# Side-chain swaps in a minibinder against a POTRA domain-containing protein

The target was a POTRA domain-containing protein from Tenacibaculum sp. SG-28.

Target sequence: MRLFKNIGITTLLFLISSLLSAQEYNLKLSAKDNLDRQVLKSITHKNKFKTETALLLEFEKIEAILKRKGYFNYQYTTTKNRNTFTYKFTLQKKQT

Starting binder sequence: SKKEILEALDKIEKPAVNVLFGTEGDGAEVTRNSEDDSSYTIIIAKTILRIIETIRKLLEELDQ

This is the structural model for those sequences.
């Protein structure tokens, strides 16, 4: 009786672990300035990726969108925690 | 073999990720700006990632 309950719990934990492994990389955009955060939130993008490559290619699209919005002199820093890739922006003043 | 190709892609991916995002885990910060797009190092790293993505997609199609 206890053995079957332990097998059921172990199977559930294994399934949960497999799902977590399938969900690998997260992209986050942040900024210190409130207005910069509002601009970043207006950009539609993917947040979860199977590979680091897919995440970094999505970020390239985000940069293109920022430039189309008139932000040509932005800076950012990168921070990686486990599989979460965070870009912290300073957008500078919009030009043109 | 497919396994050997995937392992080679993983080895190539890491240096490119380190160039674009950073090498150290906790607290490692890489400061970048919009002018970095013209850096040869950045361009090469992005090109490597596009190649990796293409090869991985082709390998997935072969499994289907």
């Amino acid at each position: 009786m206890r053995l079957f309950k332990n097998i059921g719990i172990t199977t559930l934990l294994f399934l949960i672990s497999s799902l977590l492994s399938a969900q690998e990389y997260n992209l986050k955009l942040s900024a210190k300035d409130n207005l910069d955060r509002q601009v970043l939130k207006s950009i539609t993008h993917k947040n979860k990726f199977k590979t680091e490559t897919a995440l970094l290619l999505e970020f390239e699209k985000i940069e293109a969108i920022l430039k189309r919005k008139g932000y040509f002199n932005y800076q950012y820093t990168t921070t990686k925690n486990r599989n979460t890739f965070t870009y912290k922006f300073t957008l500078q003043k919009k030009q043109t | 073999s497919k396994k050997e190709i995937l392992e080679a892609l993983d080895k190539i991916e890491k240096p490119a990720v380190n160039v674009l995002f950073g090498t150290e885990g906790d607290g490692a910060e890489v400061t970048r700006n919009s002018e970095d797009d013209s850096s040869y190092t950045i361009i090469i790293a992005k090109t490597i990632l596009r190649i990796i993505e293409t090869i991985r997609k082709l390998l997935e199609e072969l499994d289907q």

All structures and changes in binding were computed by a predictive model, not measured at the bench.

## Candidate 1: A28→G/V30→E

Both swaps lay in the binder's strand, where A28 grazed target T78 and T79, and V30 shared a backbone hydrogen bond with T78.

The candidate ranked worse than the starting design, which remained the running best. It could not be placed reliably on the target. Glycine adds flexibility and glutamate favors strands less than valine does, so either may have loosened the pairing between the chains.

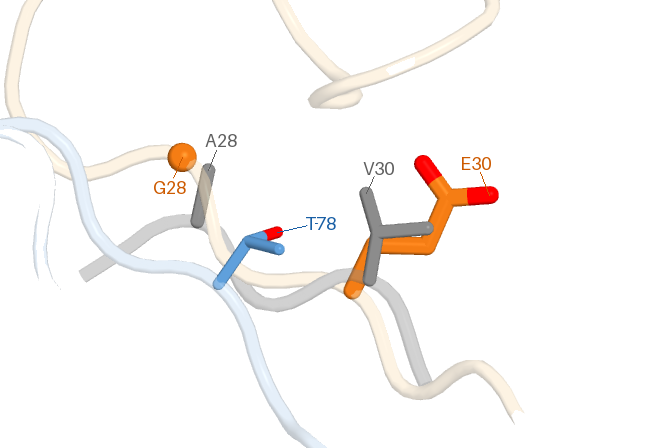
Binder swaps A28→G/V30→E near target T78, with old side chains in gray, new ones in orange and target residues in blue. The close-ups each come from a single predicted structure, whose polar contacts are dashed; the text goes by what most predictions agree on, which may be fewer bonds.

## Candidate 2: E29→D/L49→R

Binder E29, in the strand, rested against target T77, while L49, in the binder's third helix, lay against target T53 and L56.

These swaps were predicted to weaken binding greatly and were dropped. The bound arrangement was uncertain. Arginine may have put a charge where a nonpolar contact was needed, though aspartate, a poor strand former, could also have contributed.

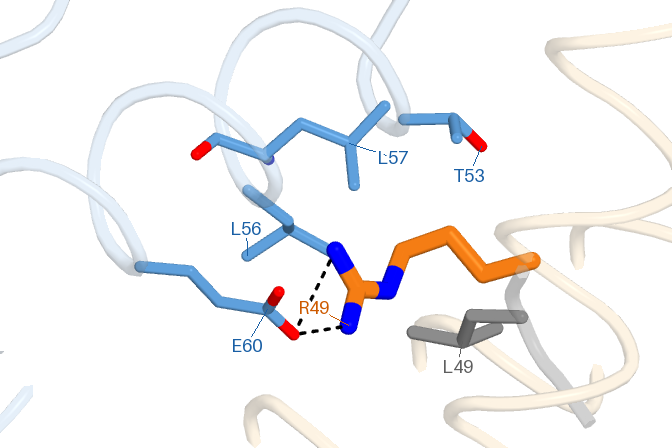
Binder swap L49→R with target T53, L56, L57 and E60.

## Candidate 3: E13→R/N33→D

In the binder's first helix, E13 hydrogen-bonded to the side chain and backbone of target T53, close to the like-charged target E52. Binder loop residue N33 touched target Q75.

The pair was inferior by the score and gave no dependable complex. Reversing a charge to relieve repulsion can look attractive, but the glutamate's hydrogen bonds may have mattered more. The effect of N33→D could not be separated out.

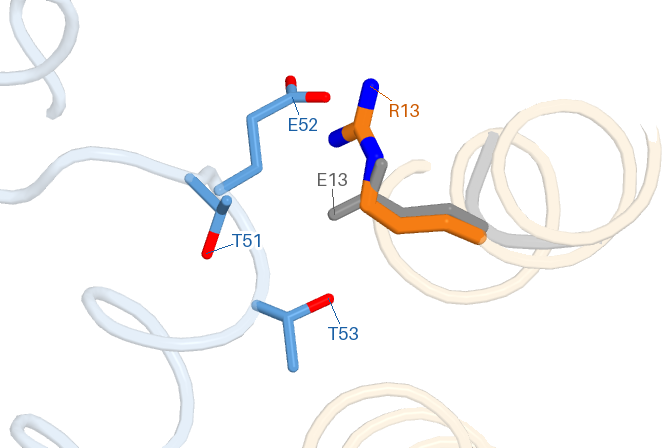
Binder swap E13→R, overlaid on the earlier design's pose, with target T51, E52 and T53.

## Candidate 4: F21→M/S34→P

Binder F21, in the first helix, contacted target L56, T78, T79, K80, F85 and Y87, and made a backbone hydrogen bond to T78. In the binder's second helix, S34 hydrogen-bonded to the backbones of target F72 and Y74 and leaned on Y74.

This candidate was predicted to strengthen binding and became the running best. M21 kept the hydrogen bond but packed only against target T78 and F85, and binder V17 now reached F85 too. P34 stayed against target Y74 without serine's hydrogen bonds. Flexible methionine may have let the helix settle, or proline may have stiffened its segment usefully, but neither was tested alone.

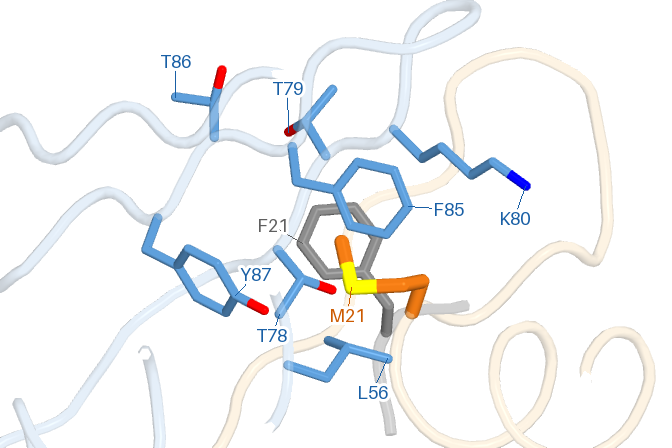
Binder swap F21→M among target residues including L56, T78, K80, F85 and Y87.

## Candidate 5: E13→Y/A28→V

Binder E13 supplied the first helix's hydrogen bonds to target T53, and strand residue A28 lay just within reach of target T78 and T79.

The result ranked far worse than the running best, and its placement was unreliable. Tyrosine, like arginine earlier, probably could not replace the carboxylate as a hydrogen bond acceptor, although the added bulk of valine was another possible cause.

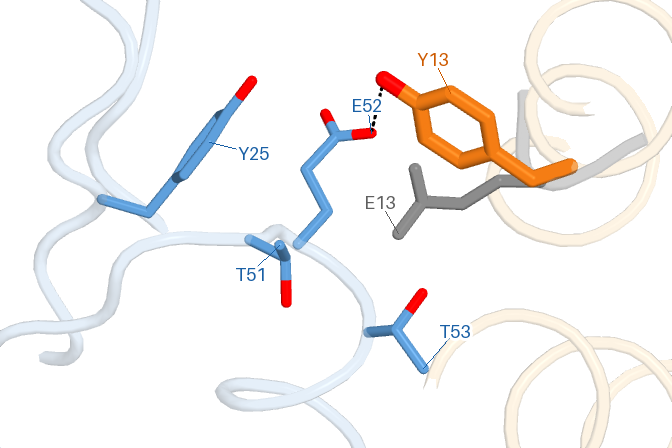
Binder swap E13→Y with target Y25, T51, E52 and T53.

## Candidate 6: M21→I/R32→L

Binder M21 nestled against target T78 and F85. In the binder's strand, R32 lay along target Y76 and paired with its backbone.

The swaps were expected to reduce affinity sharply and were not kept. No trustworthy structure emerged. Isoleucine branches close to the backbone and may have fitted poorly where methionine and phenylalanine had been accommodated, or leucine may have made a poorer partner for Y76.

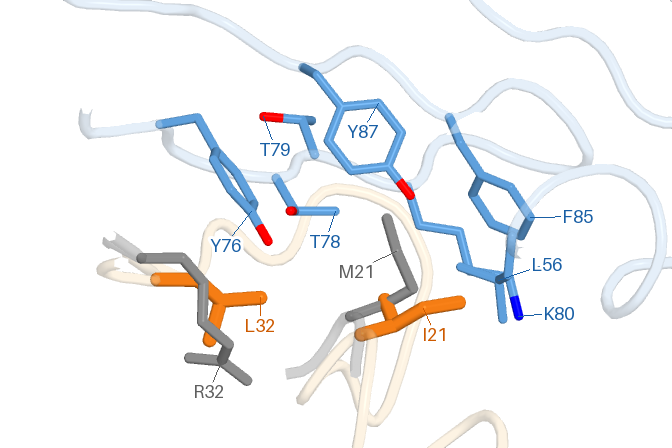
Binder swaps M21→I/R32→L with target residues including L56, Y76, T78 and F85.

## Candidate 7: L49→V/E53→Q

These positions in the binder's third helix faced a target helix, L49 meeting target T53 and L56, and E53 meeting target L57.

The candidate was far inferior by the score, with its position on the target unresolved. Valine is shorter than leucine and less comfortable in a helix, so lost packing was a plausible cause, but removing the charge of E53 may also have mattered.

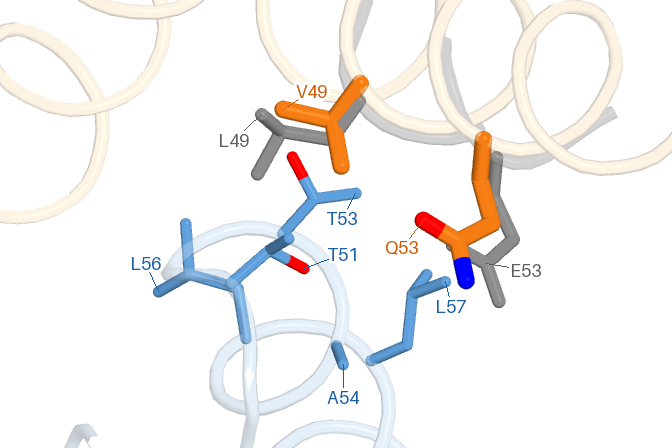
Binder swaps L49→V/E53→Q with target T51, T53, A54, L56 and L57.

## Candidate 8: E53→D/I55→V

Both swaps trimmed side chains in the binder's third helix. E53 touched target L57, whereas I55 had no lasting contact with the target.

The pair ranked better and was carried forward as the running best. D53 still touched L57, V55 remained out of contact, and binder K46 lost its salt bridge to target E63. These contacts did not explain the gain.

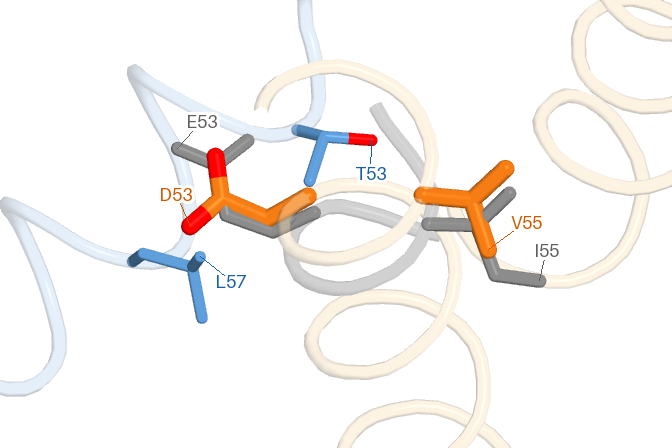
Binder swaps E53→D/I55→V with target T53 and L57.

## Candidate 9: K14→H/L20→R

In the binder's first helix, K14 formed a salt bridge with target E52 while sitting near the positive target K80. Binder L20 only brushed target L56 and T78.

Binding was predicted to weaken greatly, and the new contacts could not be read with confidence. Mostly neutral histidine would be unlikely to keep the salt bridge, and arginine at position 20 may have brought charge into a nonpolar space.

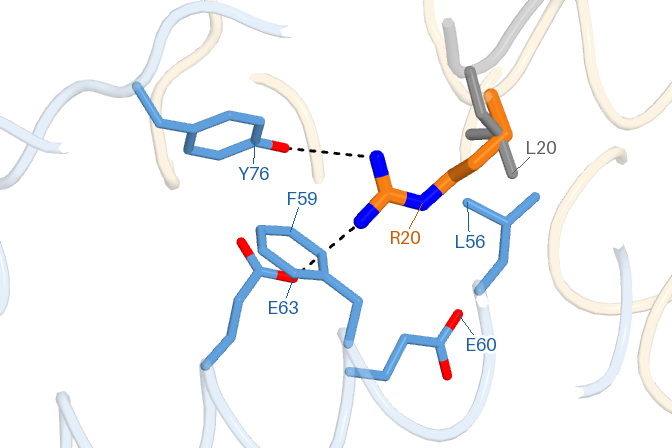
Binder swap L20→R with target L56, F59, E60, E63 and Y76.

## Candidate 10: P34→L/L49→R

Binder P34, in the second helix, sat against target Y74, and binder L49, in the third, covered target T53 and L56.

This combination ranked far worse and yielded no convincing bound structure. L49→R had now accompanied a large drop with different partner swaps, which suggested, without isolating it, that this patch of the target disfavored arginine.

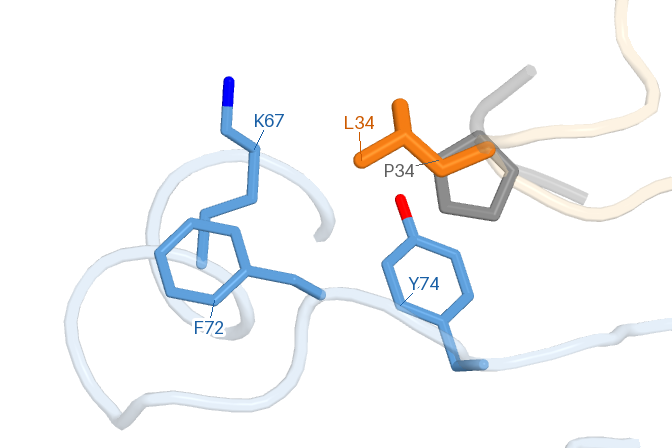
Binder swap P34→L with target K67, F72 and Y74.

## Candidate 11: V17→Y/R50→N

V17, in the binder's first helix, fitted among target E52, L56 and F85. R50, in its third helix, touched target L57 and formed a salt bridge with target E60.

The changes were expected to reduce affinity substantially, and the docking was left in doubt. Tyrosine may have been too large for the valine's niche, while short, neutral asparagine could not have preserved the salt bridge.

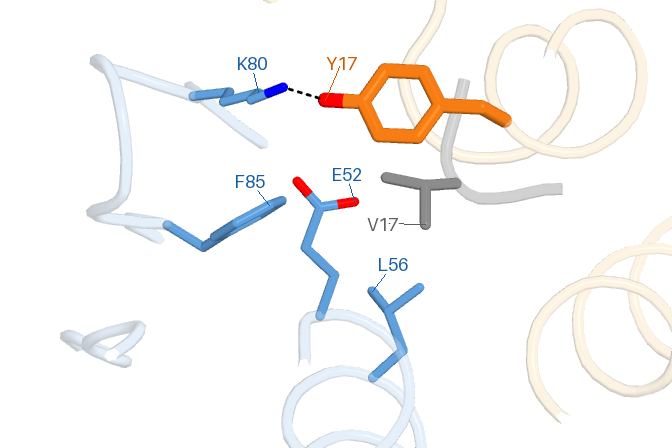
Binder swap V17→Y with target E52, L56, K80 and F85.

## Candidate 12: M21→H/R32→F

Rings replaced two flexible binder side chains: M21, which contacted target T78 and F85, and R32, which ran alongside target Y76.

The candidate was far inferior by the score and was set aside. Yet both backbone hydrogen bonds survived, H21 additionally reached target T79, K80 and Y87, F32 added target T78, and binder T31 met target T77. More contacts thus did not mean a better prediction. Partly burying a polar histidine may have been costly, but the contacts gave no clear answer.

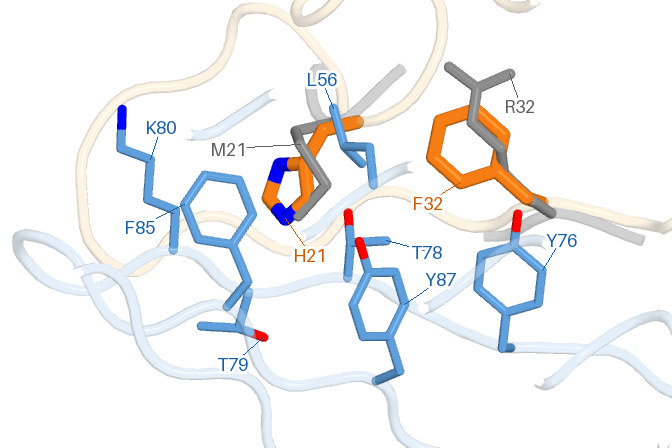
Binder swaps M21→H/R32→F with target residues including Y76, T78, K80, F85 and Y87.

## Candidate 13: K2→I/E61→A

K2 and E61 lay near the two ends of the binder, in its first and third helices, and neither held a steady contact with the target.

The pair ranked worse and was discarded. The new residues also stayed clear of the target, so any cause was probably indirect, perhaps the loss of charges that suited the binder's own fold.

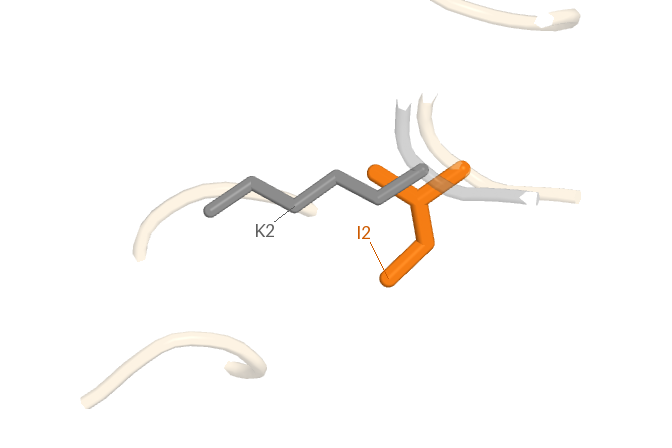
Binder swap K2→I, with no target residue near enough to draw.

## Candidate 14: G25→A/Y40→P

Binder G25, in the loop before the strand, skimmed target K80. Y40, in the binder's third helix, had no regular partner on the target.

Predicted binding was about the same, so the running best stood. A25 still skimmed K80, P40 stayed out of contact, and binder K46 gained a salt bridge with target E60. Both swaps seemed tolerated, at least together.

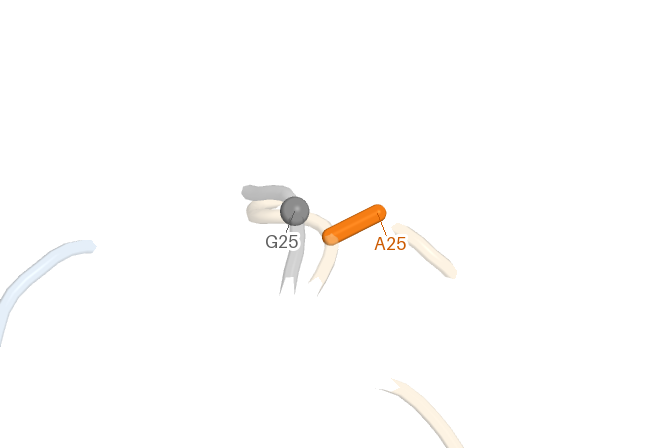
Binder swap G25→A, with no target residue within drawing range.

## Candidate 15: T23→G/G25→E

In the same binder loop, T23 made no consistent contact with the target, and G25 only lightly touched target K80.

This candidate was superior by the score and became the running best. G23 and E25 merely grazed K80, but along the binder's strand V30 now packed against target T78, while T31 met target Q75 and hydrogen-bonded to target T77. The altered loop may have seated the strand better, though the credit could not be divided between the swaps.

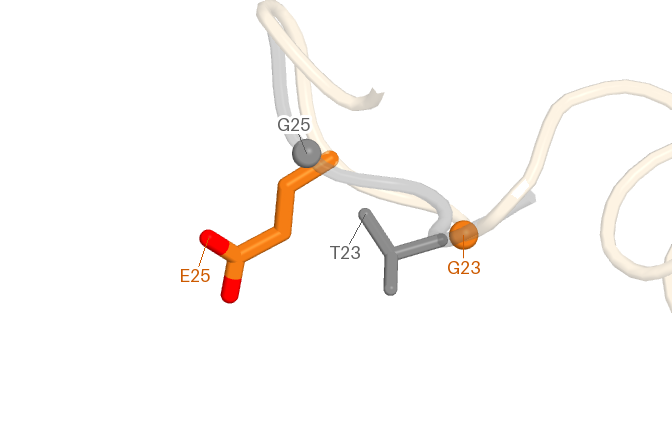
Binder swaps T23→G/G25→E, with no target residue close enough to show.

## Candidate 16: K14→R/K46→R

Binder K14, in the first helix, formed a salt bridge with target E52, and binder K46, in the third, rested on target E60.

The candidate ranked level with the running best and was not adopted. R14 kept its bridge but approached the like-charged target K80, while R46 formed bridges with target E60 and E63. Surface salt bridges compete with water, which may be why the additions brought no net benefit.

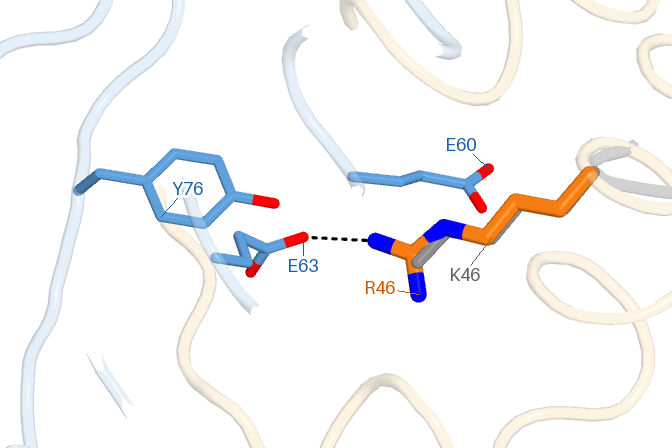
Binder swap K46→R with target E60, E63 and Y76.

## Candidate 17: K14→R/I44→R

The swap at binder K14, the partner of target E52, was now combined with one at I44, a third-helix residue outside the interface.

Affinity was expected to stay much the same, leaving the running best in place. R14 again paired with E52 near target K80, and R44 found no stable partner on the target. Either lysine or arginine appeared adequate at position 14.

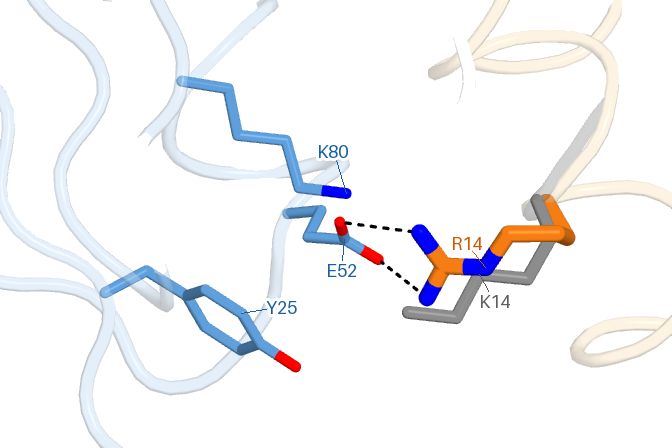
Binder swap K14→R with target Y25, E52 and K80.

## Candidate 18: E24→D/K46→R

Binder loop residue E24 made a backbone hydrogen bond to target K80, and binder K46 lay against target E60.

The candidate was roughly equal by the score and was not carried forward. D24 only brushed K80, but binder A28 gained a backbone pairing with it, and R46 again bridged target E60 and E63. One hydrogen bond may simply have made up for another.

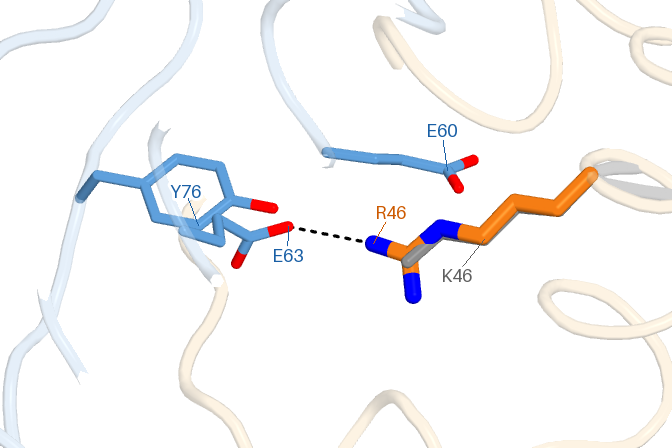
Binder swap K46→R beside target E60, E63 and Y76.

## The overall best design

Candidate 15 was the overall best. It carried F21→M/S34→P, E53→D/I55→V and T23→G/G25→E, ranked far better than the start, and had a confidently predicted interface.

Final binder sequence: SKKEILEALDKIEKPAVNVLMGGEEDGAEVTRNPEDDSSYTIIIAKTILRIIDTVRKLLEELDQ

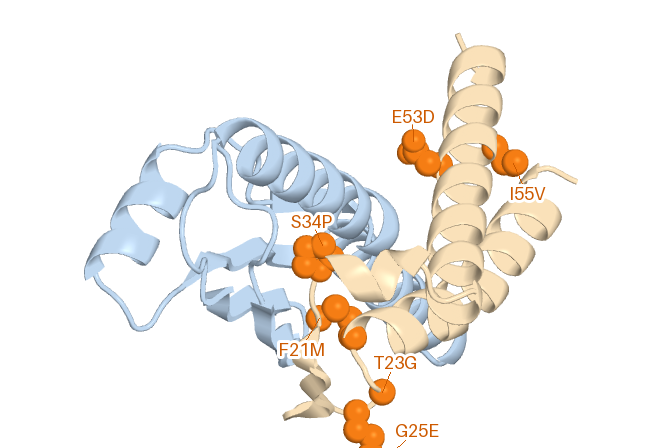
The whole final complex, with the target in pale blue, the binder in pale orange and side chains that differ from the start as orange spheres.

## What this target wants from a binder

The predictions favored a binder strand paired with the target's, joining the backbones of binder G27, V30 and R32 to target K80, T78 and Y76. Binder G23 and E25 suited the preceding loop, and beyond the strand binder P34 rested on target Y74.

They also favored medium-sized nonpolar side chains, binder V17, M21 and L49, over the patch formed by target T53, L56, T78 and F85. Around it, the preferred design had binder E13 hydrogen-bonding to target T53, a positive residue at binder position 14 facing target E52, and binder D53 against target L57. Binder D37 and R50 formed salt bridges with target K67 and E60, respectively.

The predictions disfavored candidates that replaced binder E13 or L49, put tyrosine at 17 or arginine at 20, changed M21 and R32 together, or brought poorer strand formers into positions 28 to 30. Extra salt bridges from binder position 46 offered no predicted advantage. Because every swap came paired with another, these preferences for single positions remained inferences.